# Fitting a minibinder to a DUF427 protein

How does a small helical protein hold on to a surface that is both greasy and polar? On our target, a bacterial DUF427 domain-containing protein, the site mixed aromatic rings and prolines with histidines and charged groups, many of them on loops. Covering the nonpolar parts can pay, but any polar group stripped of water along the way needs a new partner.

The target sequence: MTVAPRLQPREATAPQLVNVLHSPKRVRVKFGGRTIADSRNVLVLRSNHFLPIYFFPPSAVDPSVLKPSLHREPHPVGGETAYWDIDSGDRRSANAAWSFVSPPDENLAPLAGRIAFTWKAVDQWFEEEEEVFVHARDPYARIDVLQSSSHLQIWFDGEPIADSHRPVLLFETHLPTRFYLPAEDIRLERLTASVTTTRCPYKGIASYWSGLLSDGSVRPDIAWSYRDPIEEMPKIKGLIAFYPQAVERIHLDGEPVA

The starting binder, 91 residues long: MTRAERRAFARKALAEVDRFLDSGDFDLEELRREGERIREEAGDLSEEEREALFEVLLEVAEEALRPPDSLYTLRLKGQAAIYIAYPGAYR

Computed backbone of the complex, before any changes:
């Protein structure tokens, strides 16, 4: 008799894994034209299930901007959570700062009393002198960008759309391999520029292309490119990558990858 | 909400999140607003129902993982689960 696999109880498996790490970087937060937090002693809460969060020592936060809030919403990881508005005089951001009062797990104890900020509730974030967008960088994230001579083939809507022997392969922690191609190796007539842009804290601003289907319809945003990537990622500048789920198939040296 | 209803809600919710993530046209604030919209479909929940919903959202997100899904995709689904079950967090 064969029994289908089923989800184990959380305490019987490795459930959410959270880590609290010390970051050696100087992290600053700006709001209303002011630096409201500045420390080289931040902790990072990281998890397989959540984006990383910076936690500041309270001594590193400008107390003149913190206004207590009556908002109470427990955090699913840190439990009871206290909130503050941030008020720069000209502007006020409701519930923008918060702190775990008494985190339930011992491994979270270092976070108690430290202050975190909701990313979009403040104006800017800096790691050293460089602005960080979207979310805190995960200190365990690694990106290798490597020139390859492998044969990459991509099919879209029943036909080849790309064929290259010079893809640039990008290996990022916990992400599938990305295959970046020079435009010359792509059937660009099958693509149309999109107004969509997104931002990655590790790569910069991505521009998008949509795919033209044979029935005359358009599949939105099937490919992206970093036209002006951050200085750490020069090898992907101007190259185009495709979403595997938006194309028919991708082969690397004749083997399906996706 | 019964347990079966909670799982059905979670599957529908994460399918909506998957379509949102697959569009390639969002930022985290947009994901937060999508999570709030999805939460409204659940109606009022007690604290215990909210905790149960969050746990089921994470269970369903993990069940749906398959190659080539990534840990970053799981993190975004987990972030969405916070926005759905705890819409006041990060507000």
């Amino acid at each position: 008799m064969t029994v289908a696999p089923r989800l184990q109880p959380r305490e019987a498996t490795a459930p959410q894994l959270v880590n609290v790490l010390h970051s050696p970087k100087r992290v600053r937060v700006k709001f209303g034209g002011r630096t409201i937090a500045d420390s080289r002693n931040v902790l990072v809460l990281r998890s397989n299930h959540f984006l990383p969060i910076y936690f500041f020592p309270p001594s590193a936060v400008d107390p003149s901007v913190l206004k207590p809030s009556l908002h109470r919403e427990p955090h699913p990881v840190g439990g009871e959570t206290a909130y503050w508005d941030i008020d720069s005089g000209d502007r006020r951001s409701a519930n923008a700062a918060w702190s775990f009062v008494s985190p339930p797990d011992e491994n979270l104890a270092p976070l108690a009393g430290r202050i975190a900020f909701t990313w979009k509730a403040v104006d800017q974030w800096f790691e050293e002198e460089e602005e960080v967008f979207v979310h805190a960088r995960d200190p365990y994230a690694r990106i290798d960008v490597l020139q390859s001579s492998s044969h990459l083939q991509i099919w879209f809507d029943g036909e080849p759309i790309a064929d290259s022997h010079r893809p640039v392969l990008l290996f990022e922690t916990h992400l599938p391999t990305r295959f970046y191609l020079p435009a010359e190796d792509i059937r660009l007539e099958r693509l149309t520029a999109s107004v969509t842009t997104t931002r990655c804290p590790y790569k910069g601003i991505a521009s998008y292309w949509s795919g033209l289907l044979s029935d005359g319809s358009v599949r939105p945003d099937i490919a992206w490119s970093y036209r002006d990537p951050i200085e750490e990622m020069p090898k992907i500048k101007g190259l185009i990558a495709f979403y595997p789920q938006a194309v028919e198939r991708i082969h690397l040296d004749g083997e399906p990858v996706a | 909400m019964t347990r079966a209803e909670r799982r059905a809600f979670a599957r529908k919710a994460l399918a909506e999140v998957d379509r949102f993530l697959d569009s390639g046209d969002f930022d985290l604030e947009e994901l937060r607003r999508e999570g709030e919209r999805i939460r409204e479909e659940a109606g009022d929940l007690s604290e215990e129902e909210r905790e149960a919903l969050f746990e089921v959202l994470l269970e369903v997100a993990e069940e749906a993982l398959r190659p080539p899904d990534s840990l970053y995709t799981l993190r975004l689904k987990g972030q969405a689960a916070i926005y759905i079950a705890y819409p006041g967090a990060y507000r």

Every structure and binding change here was predicted by computation, and none was observed in an experiment. Each design was made by mutating the best binder so far, the incumbent, and was then compared with it.

## A to G at position 89

We began in the binder's tail, where A89 only grazed the target's E73 and Y83. The predicted verdict on glycine was sharply reduced binding, and alanine stayed. No reliable bound arrangement emerged. Such light contacts hardly explained the loss, though glycine may have made the tail too flexible.

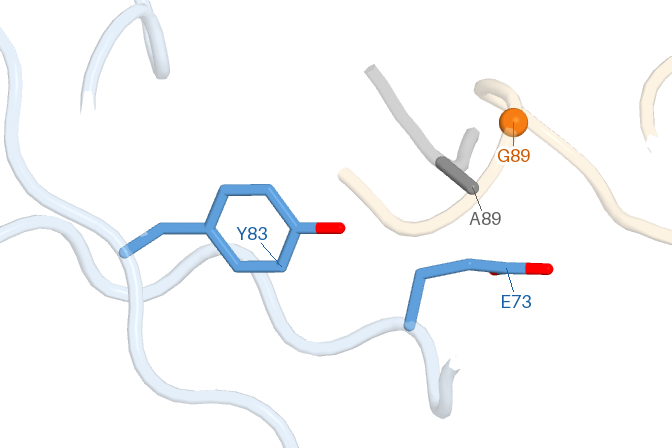
A to G at position 89, overlaid on the earlier pose near target E73 and Y83, with the old side chain gray, the new residue orange and the target blue. Here and below, any dashes link polar atoms that lie close in one sampled model; the description keeps to bonds found in a majority of the models.

## F to D at position 54 and L to E at position 58

On the binder's third helix, F54 lay against target F50 and P76, and L58 against target H49. The two mutations severely compromised predicted affinity and were dropped. The binder could not be placed with confidence. Burying carboxylates where nonpolar groups had sat was probably costly, but neither mutation could be blamed alone.

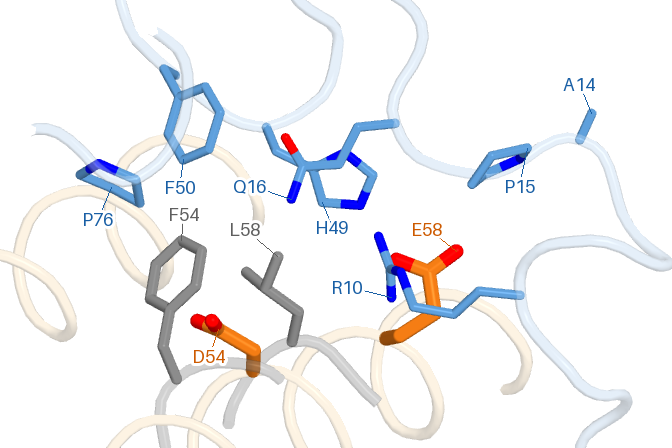
F to D at position 54 and L to E at position 58, overlaid on the earlier pose near target H49, F50 and P76.

## L to N at position 71

In the fourth helix, the binder's L71 rested on target N48 and H174, and shared a backbone hydrogen bond with the latter. Under the asparagine variant, interaction was predicted to be strongly disfavoured, so leucine remained. There was no dependable pose to inspect. Asparagine offers the same backbone, which suggested that the nonpolar side chain, or its preference for a helix, mattered.

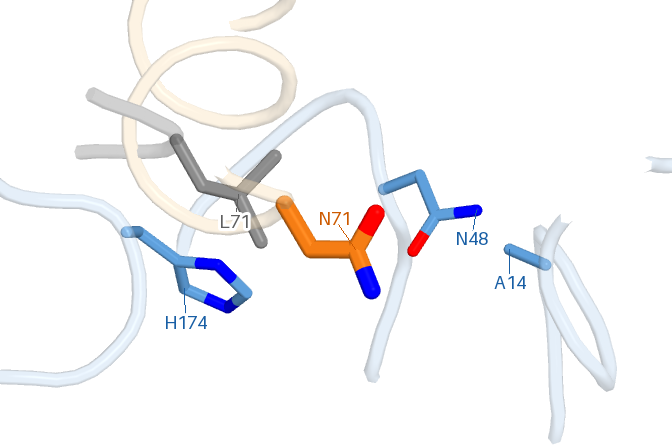
L to N at position 71, beside target N48 and H174.

## R to G at position 75

One turn along, the binder's R75 formed a salt bridge with target D138, hydrogen-bonded to the backbone of S47 and lay across N48, H49 and F50, close to the like charge of target R46. The glycine variant's computed affinity sank far below the incumbent's, and it was discarded. No convincing complex formed, presumably because glycine gave up both packing and hydrogen bonding while loosening the helix.

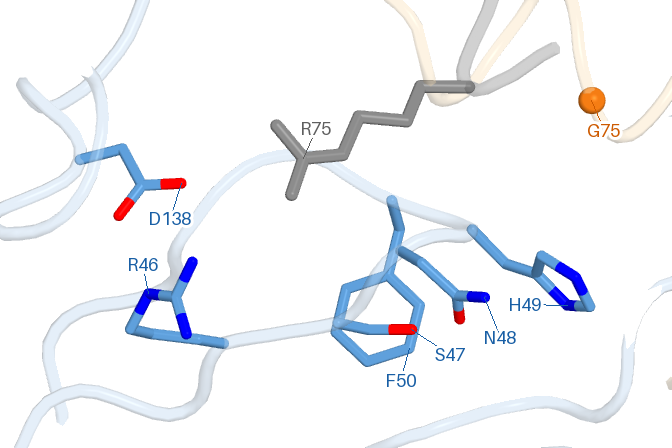
R to G at position 75, among target R46, S47, N48, H49, F50 and D138.

## E to L at position 51

Back on the third helix, the binder's E51 had no lasting contact with the target. With leucine, the binder was expected to bind more tightly, and this design became the incumbent. L51 just brushed target P76, and the pose shifted: the backbone of binder Y90 gained a hydrogen bond to target Y83, while binder F54 left target F50. The benefit may have come from that resettling, or from removing a charge beside a nonpolar patch.

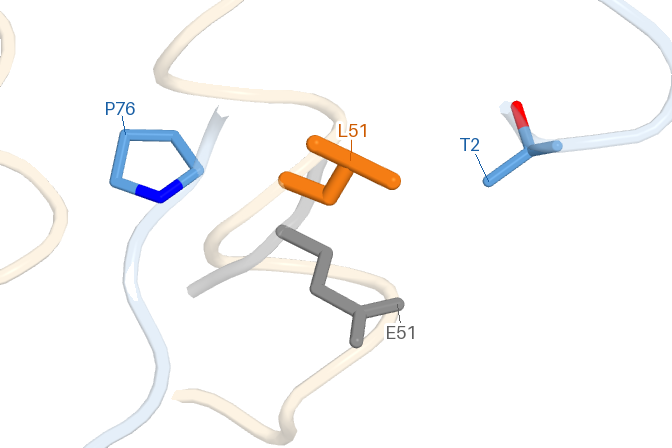
E to L at position 51, with target T2 and P76.

## I to Y at position 82

The binder's I82, on the fourth helix, nestled against target F50 and P76. Tyrosine was predicted to be highly detrimental to binding, and isoleucine was kept. The variant had no trustworthy pose. A long ring tipped with a hydroxyl probably did not fit the space that isoleucine had filled.

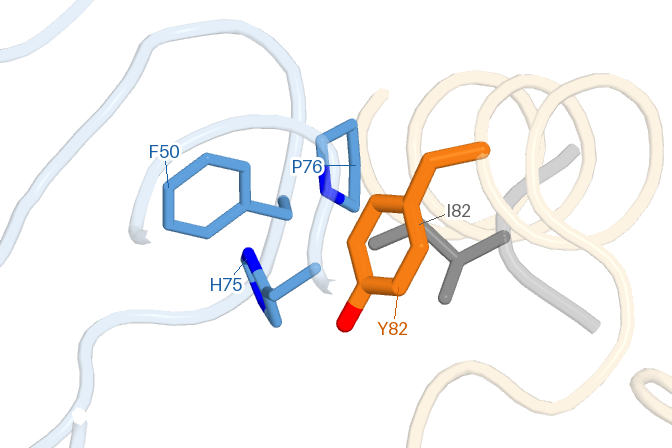
I to Y at position 82, near target F50, H75 and P76.

## G to H at position 24 and E to K at position 59

Neither the binder's G24, in a loop, nor its E59, on the third helix, touched the target consistently. The computed verdict on this pair was essentially unchanged binding, and the incumbent stood. H24 skimmed target Y243, K59 found no steady partner, and the backbone of binder Y90 gained a hydrogen bond to target T118. Both positions seemed peripheral, since even a charge reversal was tolerated.

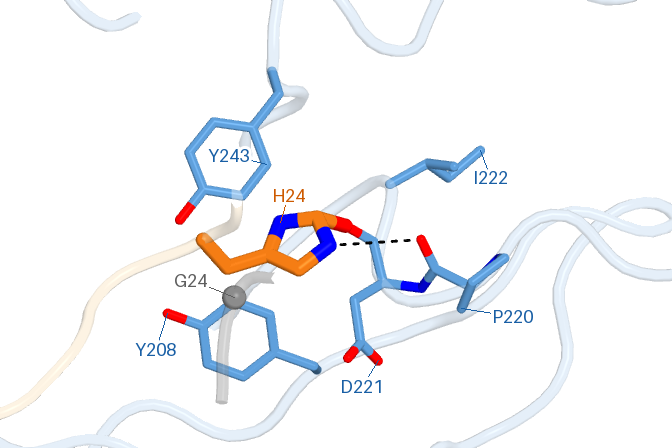
G to H at position 24, near target Y208, D221 and Y243.

## Y to I at position 86

In the loop after the fourth helix, the binder's Y86 covered target P74 and P76. The mutation to isoleucine badly compromised modelled affinity and was set aside. The binder's placement became uncertain. Aromatic faces stack well on proline rings, and a shorter, branched side chain likely could not reproduce that fit.

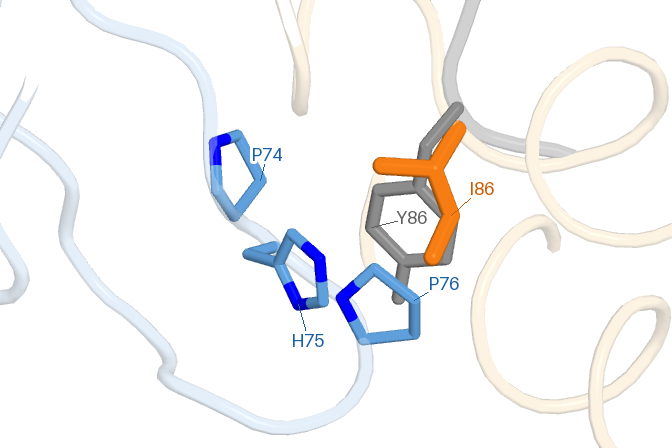
Y to I at position 86, overlaid on the earlier pose beside target P74, H75 and P76.

## R to T at position 66 and R to Y at position 75

The binder's loop residue R66 had no regular partner, while its R75 still engaged target S47, N48, F50 and D138. Under this double variant, modelled interaction was heavily disfavoured, so both arginines stayed. No clear pose was found. I suspected that a rigid ring could not meet the polar partners of position 75, although the other mutation may have contributed.

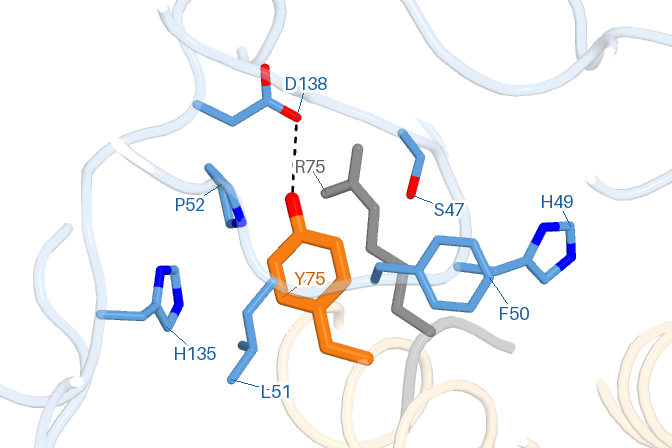
R to Y at position 75, near target S47, F50 and D138.

## S to A at position 23 and L to I at position 74

The binder's S23, on the first helix, made no persistent contact, and its L74, on the fourth, leaned on target H49. This variant's predicted affinity fell below the incumbent's, and neither mutation was retained. A23 remained unengaged, while I74 only grazed target N48 and H49. Branching nearer the backbone may have spoiled the packing, though that change was not tested alone.

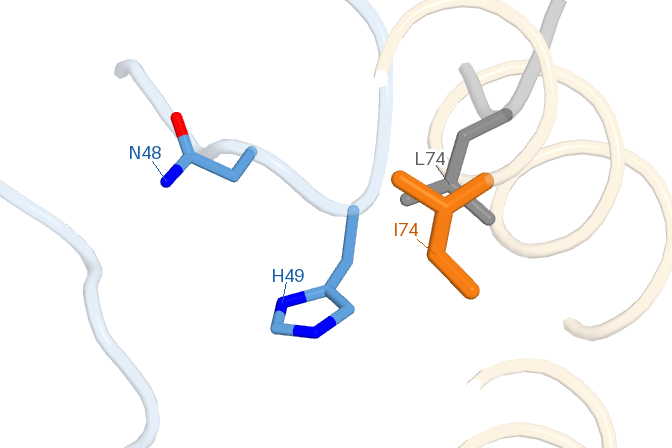
L to I at position 74, beside target N48 and H49.

## L to F at position 28

From the second helix, the binder's L28 met the target's L51. With phenylalanine, the binder was expected to bind far less tightly, and leucine was retained. F28 still sat against the same target leucine, so the contacts did not explain the result. Perhaps the ring was too bulky.

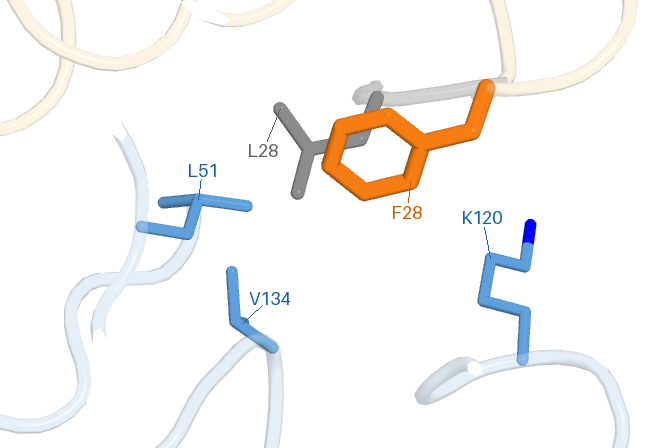
L to F at position 28, with target L51, K120 and V134.

## R to I at position 50

The binder's R50 reached from the third helix to form a salt bridge with target E73. Isoleucine was computed to be very harmful to binding and was rejected. No credible pose remained. Losing the charge pair was one possible cause, and putting a greasy, branched residue at a polar helical position was another.

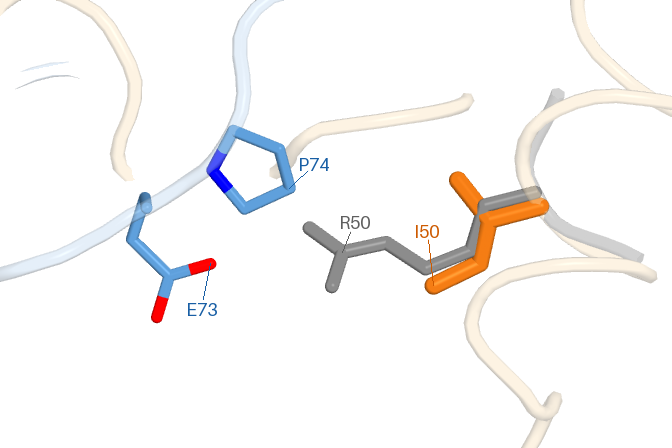
R to I at position 50, overlaid on the earlier pose near target E73 and P74.

## G to N at position 24 and Y to V at position 72

The binder's G24 lacked a steady contact, whereas its Y72, on the fourth helix, rested on target L51. The predicted verdict was reduced binding, which left the incumbent in place. The pose moved, N24 brushed target T196, and V72 held no stable contact. Valine was plausibly too short, but the two effects could not be separated.

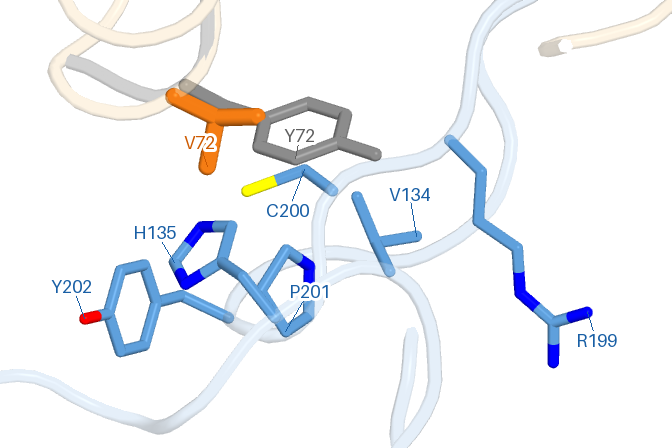
Y to V at position 72, with the old binder overlaid on the new pose near target H135, P201 and Y202.

## F to T at position 54

In the incumbent, F54 lay on target P76. The mutation to threonine cut predicted affinity drastically and was not kept. The variant could not be positioned reliably. As with aspartate earlier, a small polar group had replaced a ring, suggesting that this proline needed broad cover.

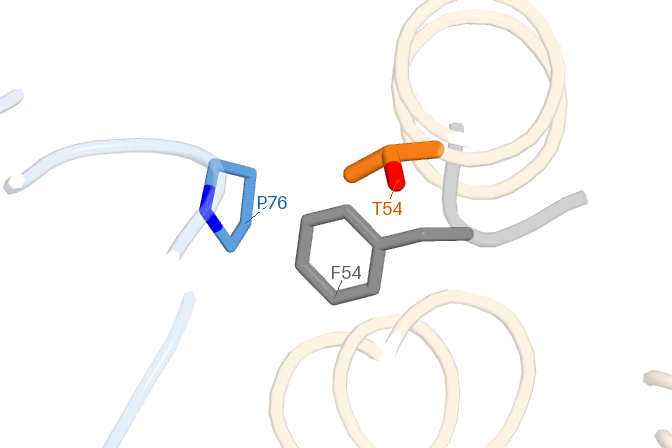
F to T at position 54, beside target P76.

## F to Y at position 54

Here the same binder residue, still resting on target P76, became tyrosine. Under this variant, interaction was predicted to be favoured, and it became the incumbent, carrying binder L51 with it. Y54 stayed on the proline, and the backbone of binder Y90 gained a hydrogen bond to target T118. Keeping the ring probably preserved the packing, but the hydroxyl had no evident partner to explain the gain.

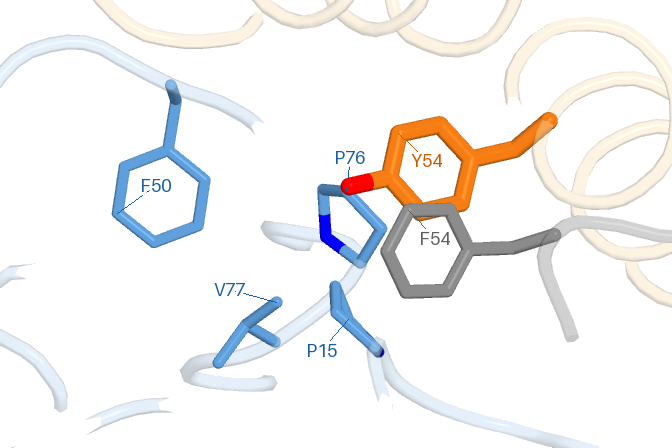
F to Y at position 54, near target F50, P76 and V77.

## R to Q at position 75 and Y to E at position 90

The binder's R75 paired with target D138 and contacted S47, N48, F50 and P52, still near target R46. In the tail, binder Y90 lay against target I53, H75 and W98, hydrogen-bonding to H75 and, through its backbone, to Y83 and T118. The variant's predicted affinity rose above the incumbent's, and both mutations were carried forward.

Q75 kept the bond to target S47 and the packing on N48 and F50, and now hydrogen-bonded to D138. E90 retained the tyrosine's partners except target I53. The backbone of binder R91 gained bonds to target H71 and Y83, while binder G88 lost its bond to H71 and binder R50 lost its salt bridge. Glutamine may have preserved the polar network while easing repulsion from target R46, but neither mutation could claim the credit alone.

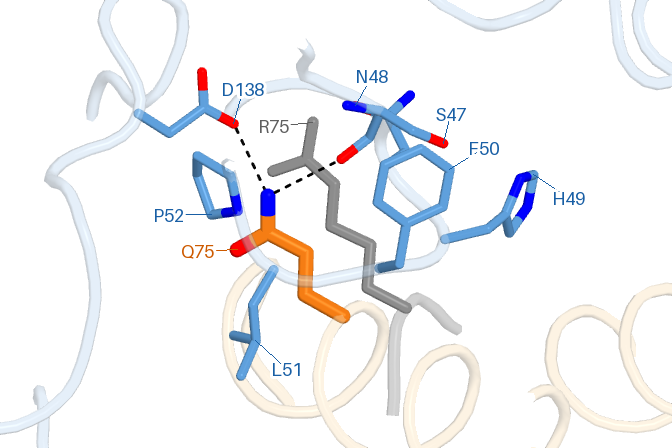
R to Q at position 75, among target S47, N48, F50 and D138.

## What this target wanted

The best design combined E to L at position 51, F to Y at position 54, R to Q at position 75 and Y to E at position 90. Its predicted binding was far better than that of the starting binder.

Its sequence: MTRAERRAFARKALAEVDRFLDSGDFDLEELRREGERIREEAGDLSEEERLALYEVLLEVAEEALRPPDSLYTLQLKGQAAIYIAYPGAER

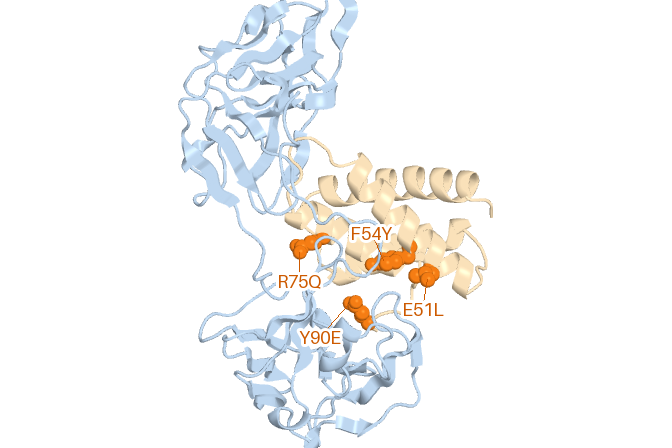
The final complex, with the target pale blue, the binder pale orange and the mutated side chains as orange spheres.

The predictions favoured closely fitted nonpolar cover for the target's F50, P74 and P76: aromatic rings at binder positions 54 and 86, isoleucine at 82, and leucine nearby at 51. Along the target's N48, H49 and L51, they favoured leucines at binder positions 28 and 71 and, on the weaker evidence of paired mutations, leucines at 58 and 74 and tyrosine at 72.

Among the polar contacts, they favoured a side chain at binder position 75 that could hydrogen-bond to target S47 and D138, with no strict need for a positive charge. Glutamine there did best together with glutamate at 90, in a tail whose backbone bonded to target H71, Y83 and T118. Arginine was preferred to isoleucine at binder position 50, even though its salt bridge did not last.

The changes to avoid in the binder, by these predictions, were glycine at 75 or 89, small polar or acidic residues at the nonpolar contacts, and bulky rings at 28 or 82.